# Reading a nanobody interface with an acyl carrier protein

The target is an acyl carrier protein from Actinomycetes, a small protein of the kind that shuttles acyl chains between enzymes.

Target sequence: MTASPVSRTELRELIADVLDIETASLTDEVRFVEDLHVDSLIALELAVTLERRYQIKVEEAEVVGLHKLPDVYHLLDTKLASA

Starting nanobody, 126 residues: QVQLQESGGGLVQAGGSLRLSCAASGNIFYIVFMGWYRQAPGKERELVASITYRGRTEYADSVKGRFTISRDNAKNTVYLQMNSLKPEDTAVYYCAADAYTLDSSGRFVRLDYGYWGQGTQVTVSS

Here is the predicted structure of the unmutated complex.
Amino acid sequence: MTASPVSRTELRELIADVLDIETASLTDEVRFVEDLHVDSLIALELAVTLERRYQIKVEEAEVVGLHKLPDVYHLLDTKLASA
Amino acid sequence: QVQLQESGGGLVQAGGSLRLSCAASGNIFYIVFMGWYRQAPGKERELVASITYRGRTEYADSVKGRFTISRDNAKNTVYLQMNSLKPEDTAVYYCAADAYTLDSSGRFVRLDYGYWGQGTQVTVSS
């Protein structure tokens, strides 16, 4: 089994830092908008942070589909695999 | 388009200080990141420091503890206070910004960075 280029632990910590919450509070089931009240400006900050950290491009339409942590992981995995 | 204007560079003795500033202008609604990169002769451009609208900061390890980034959101301006300067800090420093505007429908539209400006030279003599 090859290691994923994206560490789930590191991603969780990064997102929790951007959202200014404790990492333990960011489980796979927690929803960004409904549970954490992420607004559009925070969502843009998250998207740009991911672009810079992983050196990828994230389109606005792709941000709309990011509802919880596994969605972010899958987007990154897809982006880095096609690079 | 975003236009970036760097200032504050110059020649300074090792151990000295400089304060860089960079103002972003254009049809800007929101700037997510502002920051500084530097490029020494014969080297690749590297991140020095960045700061988000809400104040989250990032620093290169080589400057941590010596440089402080701040921003004034009302003026779309970022500052870099550089203390304890070393000859290794000699480089052209470039401002960068990730900015958005609103279209006529009120949707966020990513602006071109106006990408790297002219830069401002920092020279630290030993």
């Amino acid at each position: 089994m090859t290691a994923s280029p994206v560490s789930r632990t590191e991603l969780r910590e990064l997102i929790a830092d951007v959202l200014d919450i404790e990492t333990a509070s960011l489980t796979d089931e927690v929803r960004f908008v409904e549970d954490l009240h992420v607004d559009s400006l925070i969502a843009l900050e998250l998207a740009v942070t991911l672009e810079r950290r992983y050196q990828i491009k994230v389109e606005e339409a792709e941000v709309v589909g990011l509802h919880k942590l596994p969605d972010v992981y899958h987007l990154l995995d897809t982006k880095l695999a096609s690079a | 388009q975003v236009q970036l204007q760097e200032s504050g560079g110059g020649l300074v003795q090792a151990g000295g200080s400089l304060r860089l500033s960079c103002a972003a202008s254009g049809n800007i609604f929101y700037i997510v990141f502002m920051g500084w990169y530097r490029q020494a002769p014969g080297k690749e451009r590297e991140l020095v420091a960045s700061i988000t609208y809400r104040g989250r900061t990032e620093y290169a390890d080589s400057v941590k503890g010596r440089f402080t980034i701040s921003r004034d959101n009302a003026k779309n301006t970022v500052y870099l206070q550089m203390n304890s300067l070393k000859p290794e800090d000699t480089a052209v420093y470039y401002c960068a910004a990730d900015a958005y505007t609103l279209d006529s429908s009120g949707r966020f539209v990513r602006l071109d960075y106006g990408y790297w400006g002219q830069g401002t030279q920092v020279t630290v003599s030993s």

The site is mostly helical. The target's Val18, Leu41, Leu44 and Val48 offer hydrophobic surface, amid acidic Asp17, Glu45, Glu51 and Glu60 and basic Arg52 and Arg53. Numbering is sequential along each chain and follows no antibody scheme.

All structures and rankings here come from computation, and no affinity is measured. Every substitution is in the binder, and each mutant is built from and compared with the incumbent, the best design so far.

## 1. Positions 54, 56 and 98

In CDR2, Arg54 bonds to the target's Glu45 and Val18 backbone, while Arg56 meets Asp17, Val18 and Glu45. In CDR3, Asp98 lies against Val48. What follows from arginine 54 to phenylalanine, arginine 56 to valine and aspartate 98 to asparagine?

Result: The mutant ranks far worse, with no reliable pose. Removing two positive charges facing an acidic patch is a plausible cause.

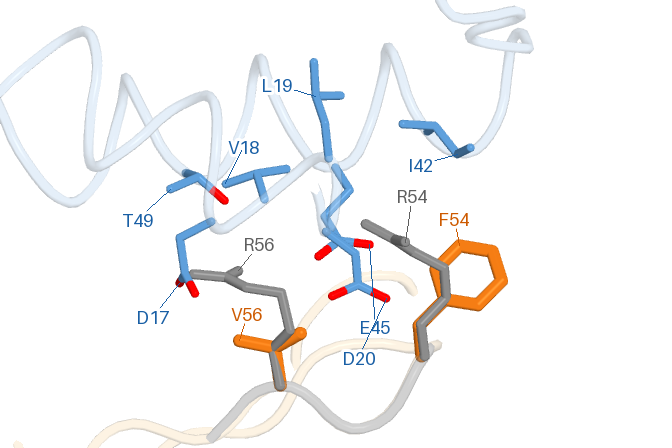
Arginine 54 to phenylalanine and arginine 56 to valine, overlaid on the earlier pose near the target's Asp17 and Glu45, with old side chains gray, new ones orange and target residues blue. In every panel, a dashed line is a polar contact in that particular model; the discussion ignores those that don't recur across predictions.

## 2. Positions 98, 108 and 110

Asp98 touches the target's Val48, Phe108 covers Leu41 and Leu44, and Arg110 pairs with Glu51. How do aspartate 98 to glutamate, phenylalanine 108 to tyrosine and arginine 110 to lysine fare?

Result: Predicted binding is weaker, and placement is uncertain. Every charge is preserved, so shape or the added hydroxyl may matter.

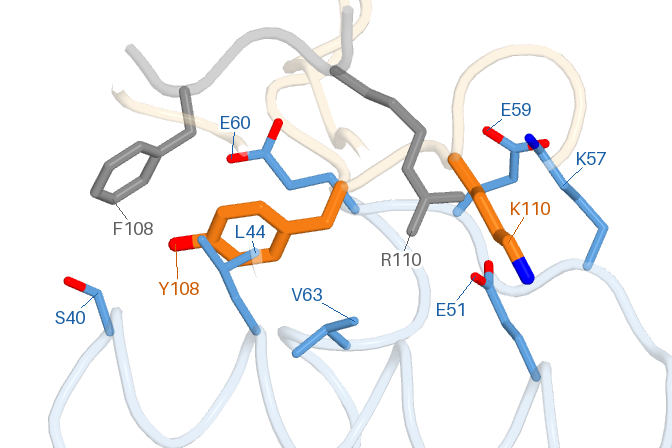
Phenylalanine 108 to tyrosine and arginine 110 to lysine, overlaid on the earlier pose near the target's Leu44 and Glu51.

## 3. Positions 32 and 56

Val32 in CDR1 rests against the target's Leu44, Glu45 and Val48, and Arg56 pairs with Asp17 and Glu45. What about valine 32 to isoleucine with arginine 56 to histidine?

Result: The pair ranks worse and yields no dependable pose. Histidine is shorter and mostly neutral, so it may forfeit salt bridges this design relies on.

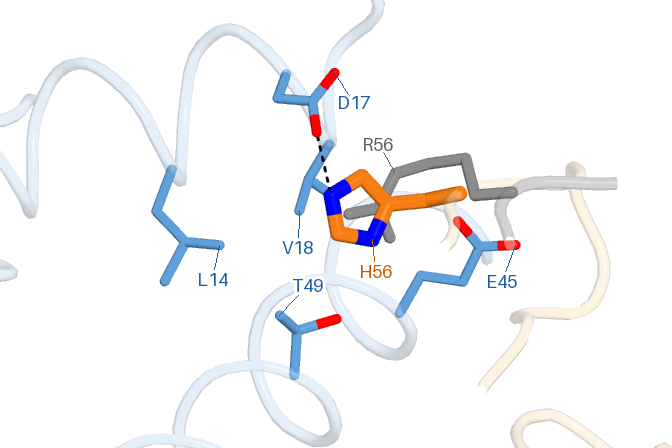
Arginine 56 to histidine near the target's Asp17, Val18 and Glu45.

## 4. Positions 56 and 100

Arg56 faces the same acids, and Tyr100 in CDR3 leans on the target's Leu44. What if arginine 56 to histidine comes with tyrosine 100 to leucine?

Result: Predicted binding weakens. Without a trustworthy pose, the lost charge and the lost ring cannot be told apart.

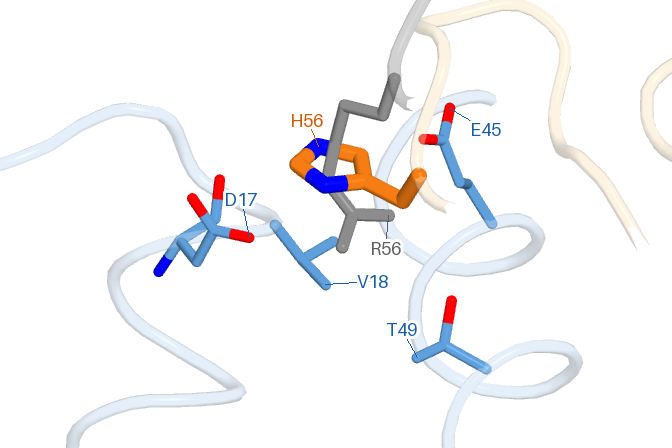
Arginine 56 to histidine beside the target's Asp17 and Glu45.

## 5. Positions 56 and 98

Arg56 bridges the target's Asp17 and Glu45, and Asp98 adjoins Val48. How does arginine 56 to histidine do with aspartate 98 to glutamine?

Result: This mutant also ranks worse, its placement unresolved. His56 is the common suspect in three setbacks, though never tested alone.

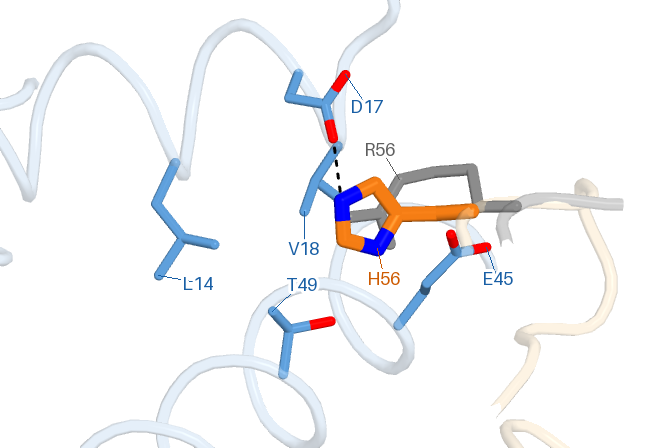
Arginine 56 to histidine with the target's Asp17, Val18 and Glu45.

## 6. Positions 31, 33 and 54

Ile31 has no consistent partner, Phe33 spans the target's Val48, Thr49 and Arg52, and Arg54 bonds to Val18 and Glu45. What comes of isoleucine 31 to valine, phenylalanine 33 to leucine and arginine 54 to glycine?

Result: The ranking is essentially unchanged, so the incumbent stays. Leu33 still reaches Val48 and Arg52, while Val31 and Gly54 make no lasting contact. Arg54 seems dispensable in this combination.

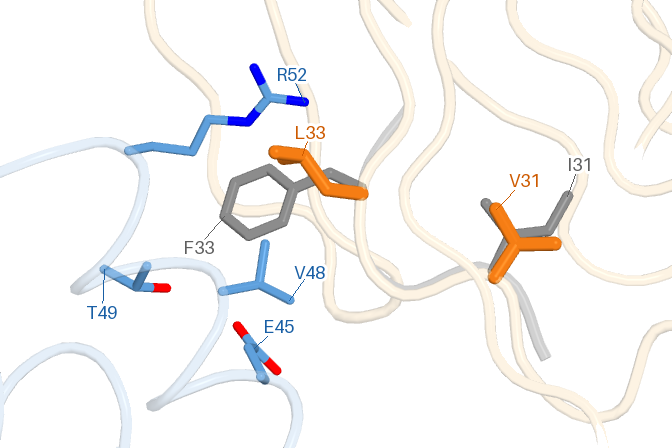
Phenylalanine 33 to leucine and isoleucine 31 to valine near the target's Val48 and Arg52.

## 7. Positions 33, 54 and 108

Phe33 covers the target's Val48, Thr49 and Arg52, Arg54 pairs with Glu45, and Phe108 meets Leu41 and Leu44. Where do phenylalanine 33 to tryptophan, arginine 54 to lysine and phenylalanine 108 to tyrosine lead?

Result: Predicted binding is weaker, with no clear pose. Tyr108 again accompanies a decline, perhaps because its hydroxyl suits the leucines poorly.

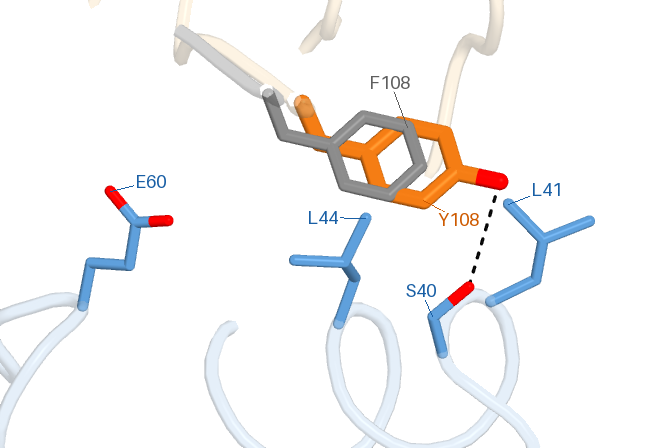
Phenylalanine 108 to tyrosine near the target's Leu41 and Leu44.

## 8. Positions 32 and 33

These CDR1 neighbors both touch the target's Val48, with Val32 also against Leu44 and Glu45, and Phe33 against Thr49 and Arg52. What happens with valine 32 to tyrosine and phenylalanine 33 to alanine?

Result: The mutant ranks far worse and cannot be placed confidently. Tyrosine may crowd the helix while alanine leaves a gap.

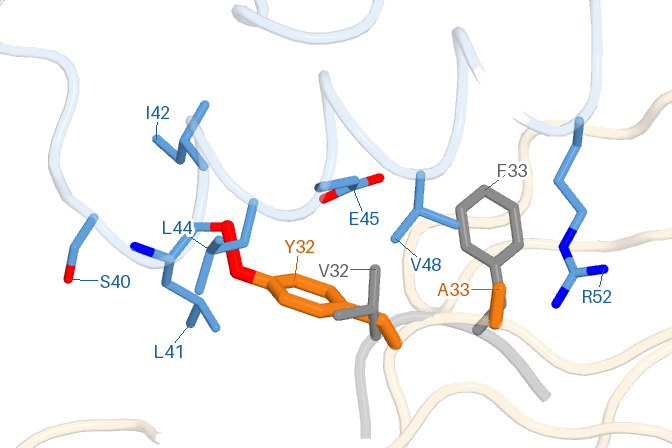
Valine 32 to tyrosine and phenylalanine 33 to alanine near the target's Leu44, Val48 and Arg52.

## 9. Positions 33, 52 and 98

Phe33 and Asp98 both contact the target's Val48, and the binder's Thr52 hydrogen-bonds to Glu45. What about phenylalanine 33 to asparagine, threonine 52 to arginine and aspartate 98 to tyrosine?

Result: Predicted binding is far weaker, and no pose is convincing. A polar residue over Val48 and two bulky additions could each disrupt the fit.

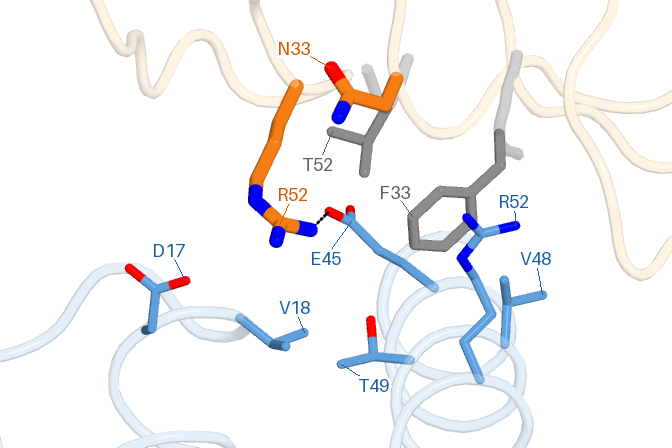
Threonine 52 to arginine and phenylalanine 33 to asparagine near the target's Glu45 and Val48.

## 10. Positions 29, 33 and 101

Phe29 and Thr101 have no regular partners, while Phe33 lies across the target's Val48, Thr49 and Arg52. How do phenylalanine 29 to aspartate, phenylalanine 33 to tryptophan and threonine 101 to arginine fare?

Result: The mutant ranks better and becomes the incumbent. Trp33 keeps Val48 and Arg52, while Asp29 and Arg101 stay out of steady contact. The binder's Tyr53 gains Leu41 and Asp98 pairs with Arg52, though Arg54 and Arg56 lose their Glu45 salt bridges. The larger ring may reseat the interface, but the other substitutions could act indirectly.

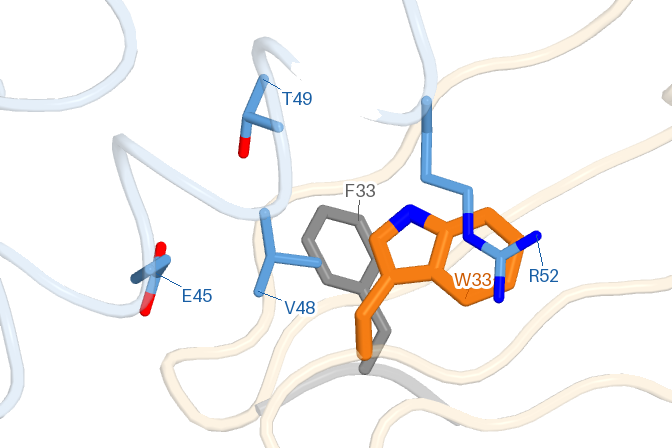
Phenylalanine 33 to tryptophan near the target's Val48 and Arg52.

## 11. Positions 100 and 107

Tyr100 now covers the target's Leu44 and Val48, and Arg107 only grazes Glu60. What do tyrosine 100 to proline and arginine 107 to valine do?

Result: Predicted binding weakens. Pro100 loses both contacts, Val107 remains marginal, and Phe108 leaves the target's Ser40. Proline probably uncovers the hydrophobic patch and may distort CDR3.

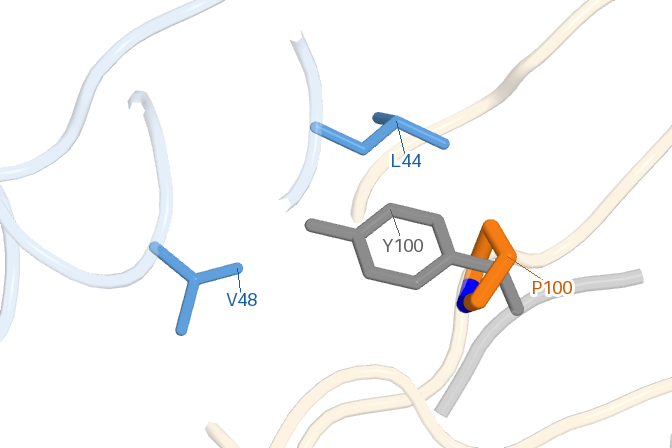
Tyrosine 100 to proline near the target's Leu44 and Val48.

## 12. Positions 54, 56 and 96

Arg54 lies along the target's Ile42 and Glu45, Arg56 meets Asp17 and Val18, and Ala96 brushes Arg52. What follows from arginine 54 to leucine, arginine 56 to asparagine and alanine 96 to glycine?

Result: The mutant ranks far worse, without a credible pose. As in the first mutant, removing both arginines may leave the acidic patch poorly matched.

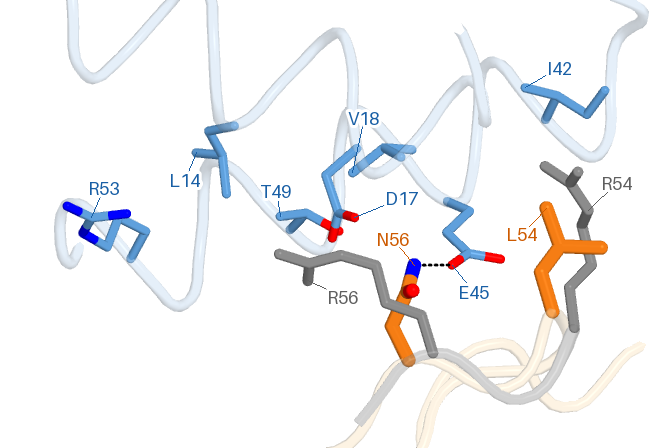
Arginine 56 to asparagine and arginine 54 to leucine near the target's Asp17, Ile42 and Glu45.

## 13. Positions 58, 100 and 107

The binder's Glu58 pairs with the target's Arg53, Tyr100 covers Leu44 and Val48, and Arg107 skims Glu60. What about glutamate 58 to glutamine, tyrosine 100 to phenylalanine and arginine 107 to asparagine?

Result: Predicted binding is about level, and the incumbent stays. Phe100 keeps both contacts, while Gln58 and Asn107 disengage. The hydroxyl and these outer charges appear to contribute little.

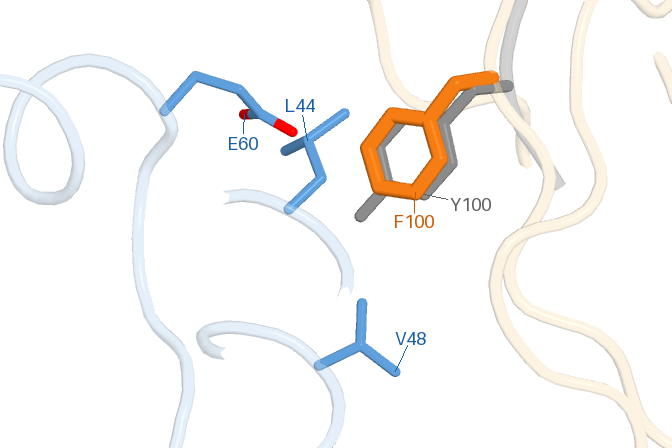
Tyrosine 100 to phenylalanine near the target's Leu44 and Val48.

## 14. Positions 52, 97 and 110

Thr52 hydrogen-bonds to the target's Glu45, Ala97 brushes Arg52, and Arg110 pairs with Glu51 near Lys57. How do threonine 52 to arginine, alanine 97 to aspartate and arginine 110 to histidine fare?

Result: The mutant ranks worse. The binder's new arginine forms salt bridges with Asp17 and Glu45, but Arg56 leaves Val18, Glu58 nears the like-charged Asp17, Asp97 stays marginal and His110 disengages. The added bridges apparently cannot offset these changes.

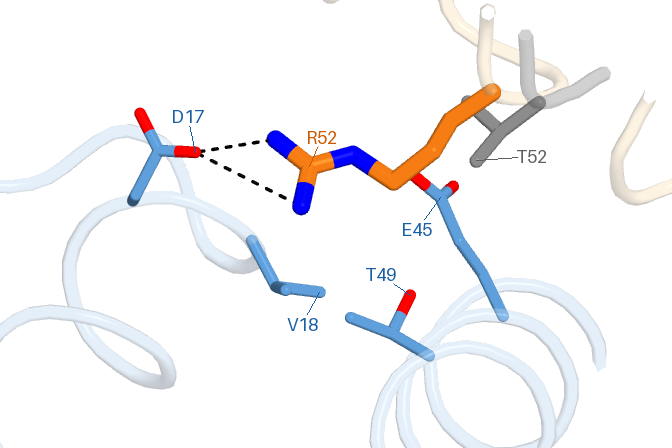
Threonine 52 to arginine near the target's Asp17, Val18 and Glu45.

## 15. Positions 32 and 114

Val32 touches the target's Leu44, Glu45 and Val48, while Gly114 in CDR3 has no stable partner. What comes of valine 32 to isoleucine with glycine 114 to aspartate?

Result: Predicted binding is stronger, making this the incumbent. Ile32 keeps the same neighbors and Asp114 shows no steady contact, so contacts do not explain the gain. Isoleucine may simply fill the space more snugly.

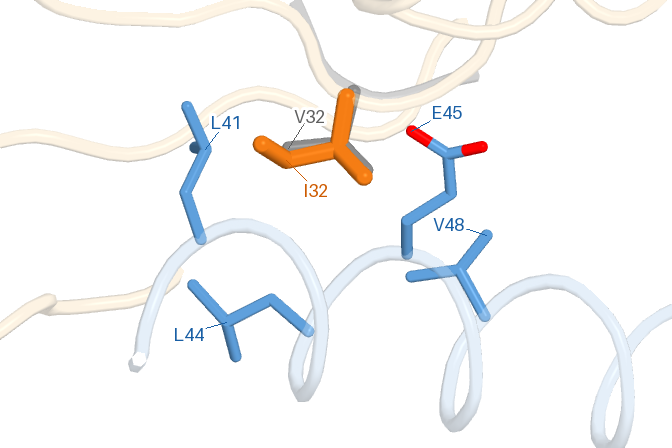
Valine 32 to isoleucine near the target's Leu44, Glu45 and Val48.

## 16. Positions 53, 54 and 108

Tyr53 touches the target's Leu41, Arg54 engages Val18, Ile42 and Glu45, and Phe108 covers Ser40, Leu41 and Leu44. What about tyrosine 53 to aspartate, arginine 54 to serine and phenylalanine 108 to tyrosine?

Result: The mutant ranks worse. Asp53 sits near Glu45, Ser54 keeps only a hydrogen bond to it, and Tyr108 loses Ser40. Trading attraction for repulsion at Glu45 is a likely cost.

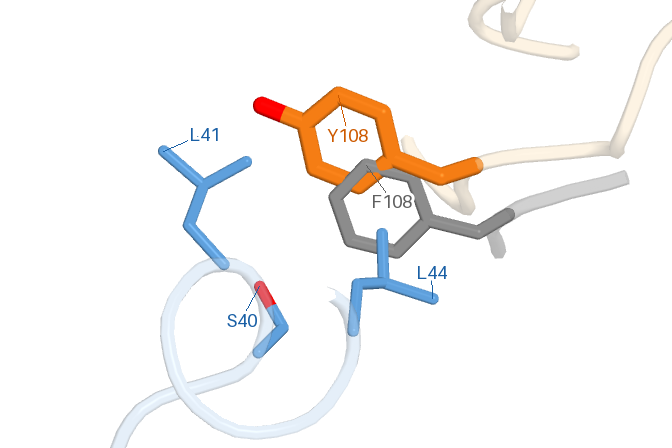
Phenylalanine 108 to tyrosine near the target's Ser40, Leu41 and Leu44.

## 17. Positions 56, 98 and 100

Arg56 meets the target's Asp17 and Val18, Asp98 touches Val48 between Arg52 and the like-charged Glu51, and Tyr100 covers Leu44 and Val48. What happens with arginine 56 to histidine, aspartate 98 to glutamine and tyrosine 100 to leucine?

Result: The mutant ranks better and takes over as incumbent. His56 hydrogen-bonds to Asp17 and keeps Val18, Gln98 hydrogen-bonds to Arg52, and Leu100 holds Leu44. Arg110 gains Leu44 and the Val58 backbone, though Ile32, Tyr53 and Phe108 each shed a contact.

Relieving repulsion from Glu51 may help. These substitutions ranked worse as pairs in the starting design, so their value seems to depend on context.

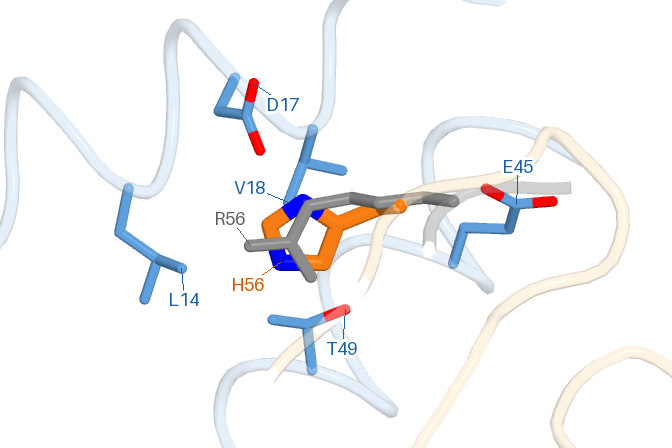
Arginine 56 to histidine near the target's Asp17 and Val18.

## 18. Positions 53, 110 and 114

Tyr53 bonds through its backbone to the target's Glu45, and Asp114 now pairs with Arg52. Arg110 engages Leu44, Val48, Glu51, Val58 and Glu60. How do tyrosine 53 to arginine, arginine 110 to lysine and aspartate 114 to glutamate fare?

Result: Predicted binding is far weaker. Glu114 keeps its bridge, but the new arginine only grazes Glu45. Lys110 loses Leu44 and the Glu60 salt bridge, and nears the target's Lys57. Trp33 leaves Val48 and Tyr37 releases Arg52, suggesting a wider loosening.

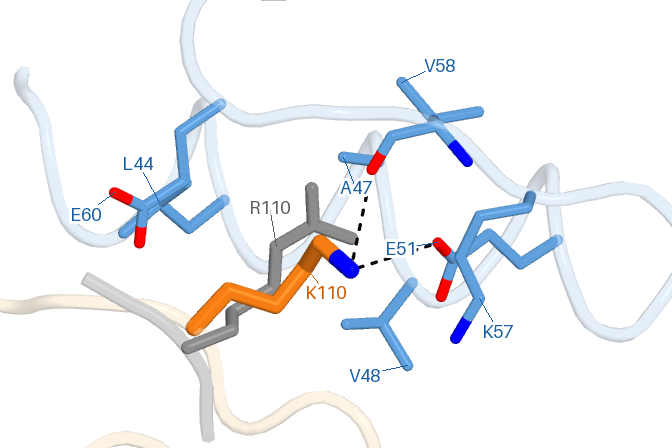
Arginine 110 to lysine near the target's Glu51, Lys57 and Glu60.

## 19. Positions 32, 54 and 108

Ile32 rests against the target's Leu44 and Glu45, Arg54 engages Val18, Ile42 and Glu45, and Phe108 skims Leu44. What follows from isoleucine 32 to valine, arginine 54 to glutamine and phenylalanine 108 to threonine?

Result: The mutant ranks far worse, with no dependable pose. With histidine at 56, losing Arg54 removes the remaining arginine at this acidic patch, which may compound the loss of hydrophobic bulk.

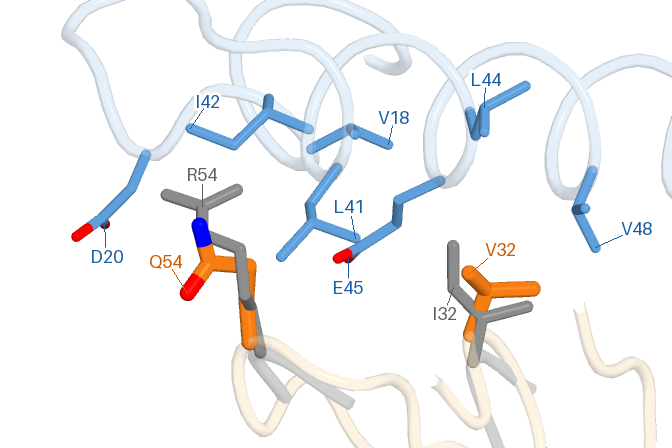
Arginine 54 to glutamine and isoleucine 32 to valine near the target's Val18, Leu44 and Glu45.

## What this target wants

The best design is mutant 17, carrying the substitutions of mutants 10, 15 and 17. It ranks far better than the start, with a moderately confident predicted interface.

Final sequence: QVQLQESGGGLVQAGGSLRLSCAASGNIDYIIWMGWYRQAPGKERELVASITYRGHTEYADSVKGRFTISRDNAKNTVYLQMNSLKPEDTAVYYCAAQALRLDSSGRFVRLDYDYWGQGTQVTVSS

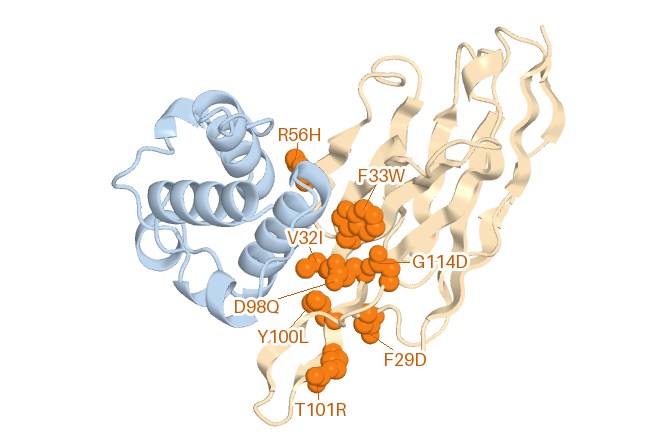
The final complex, target pale blue and binder pale orange, with side chains that differ from the start as orange spheres.

The predictions favor hydrophobic cover for the target's Leu44 and Val48, supplied by the binder's Ile32, Trp33 and Leu100. At the acidic patch, they favor small, polar Thr52 and positive Arg54 facing the target's Glu45, with His56 bonding to Asp17. The target's Arg52 takes polar or acidic partners, here the binder's Tyr37, Gln98 and Asp114. At binder position 110, arginine is favored, reaching both Glu51 and Glu60 of the target.

The predictions disfavor binders lacking both arginines at 54 and 56, or carrying an acid near the target's Glu45. Alanine or asparagine at 33, arginine at 52, proline at 100 and tyrosine at 108 appear only in mutants that rank worse. No substitution is tested alone, so these preferences describe combinations and can shift as the rest of the binder changes.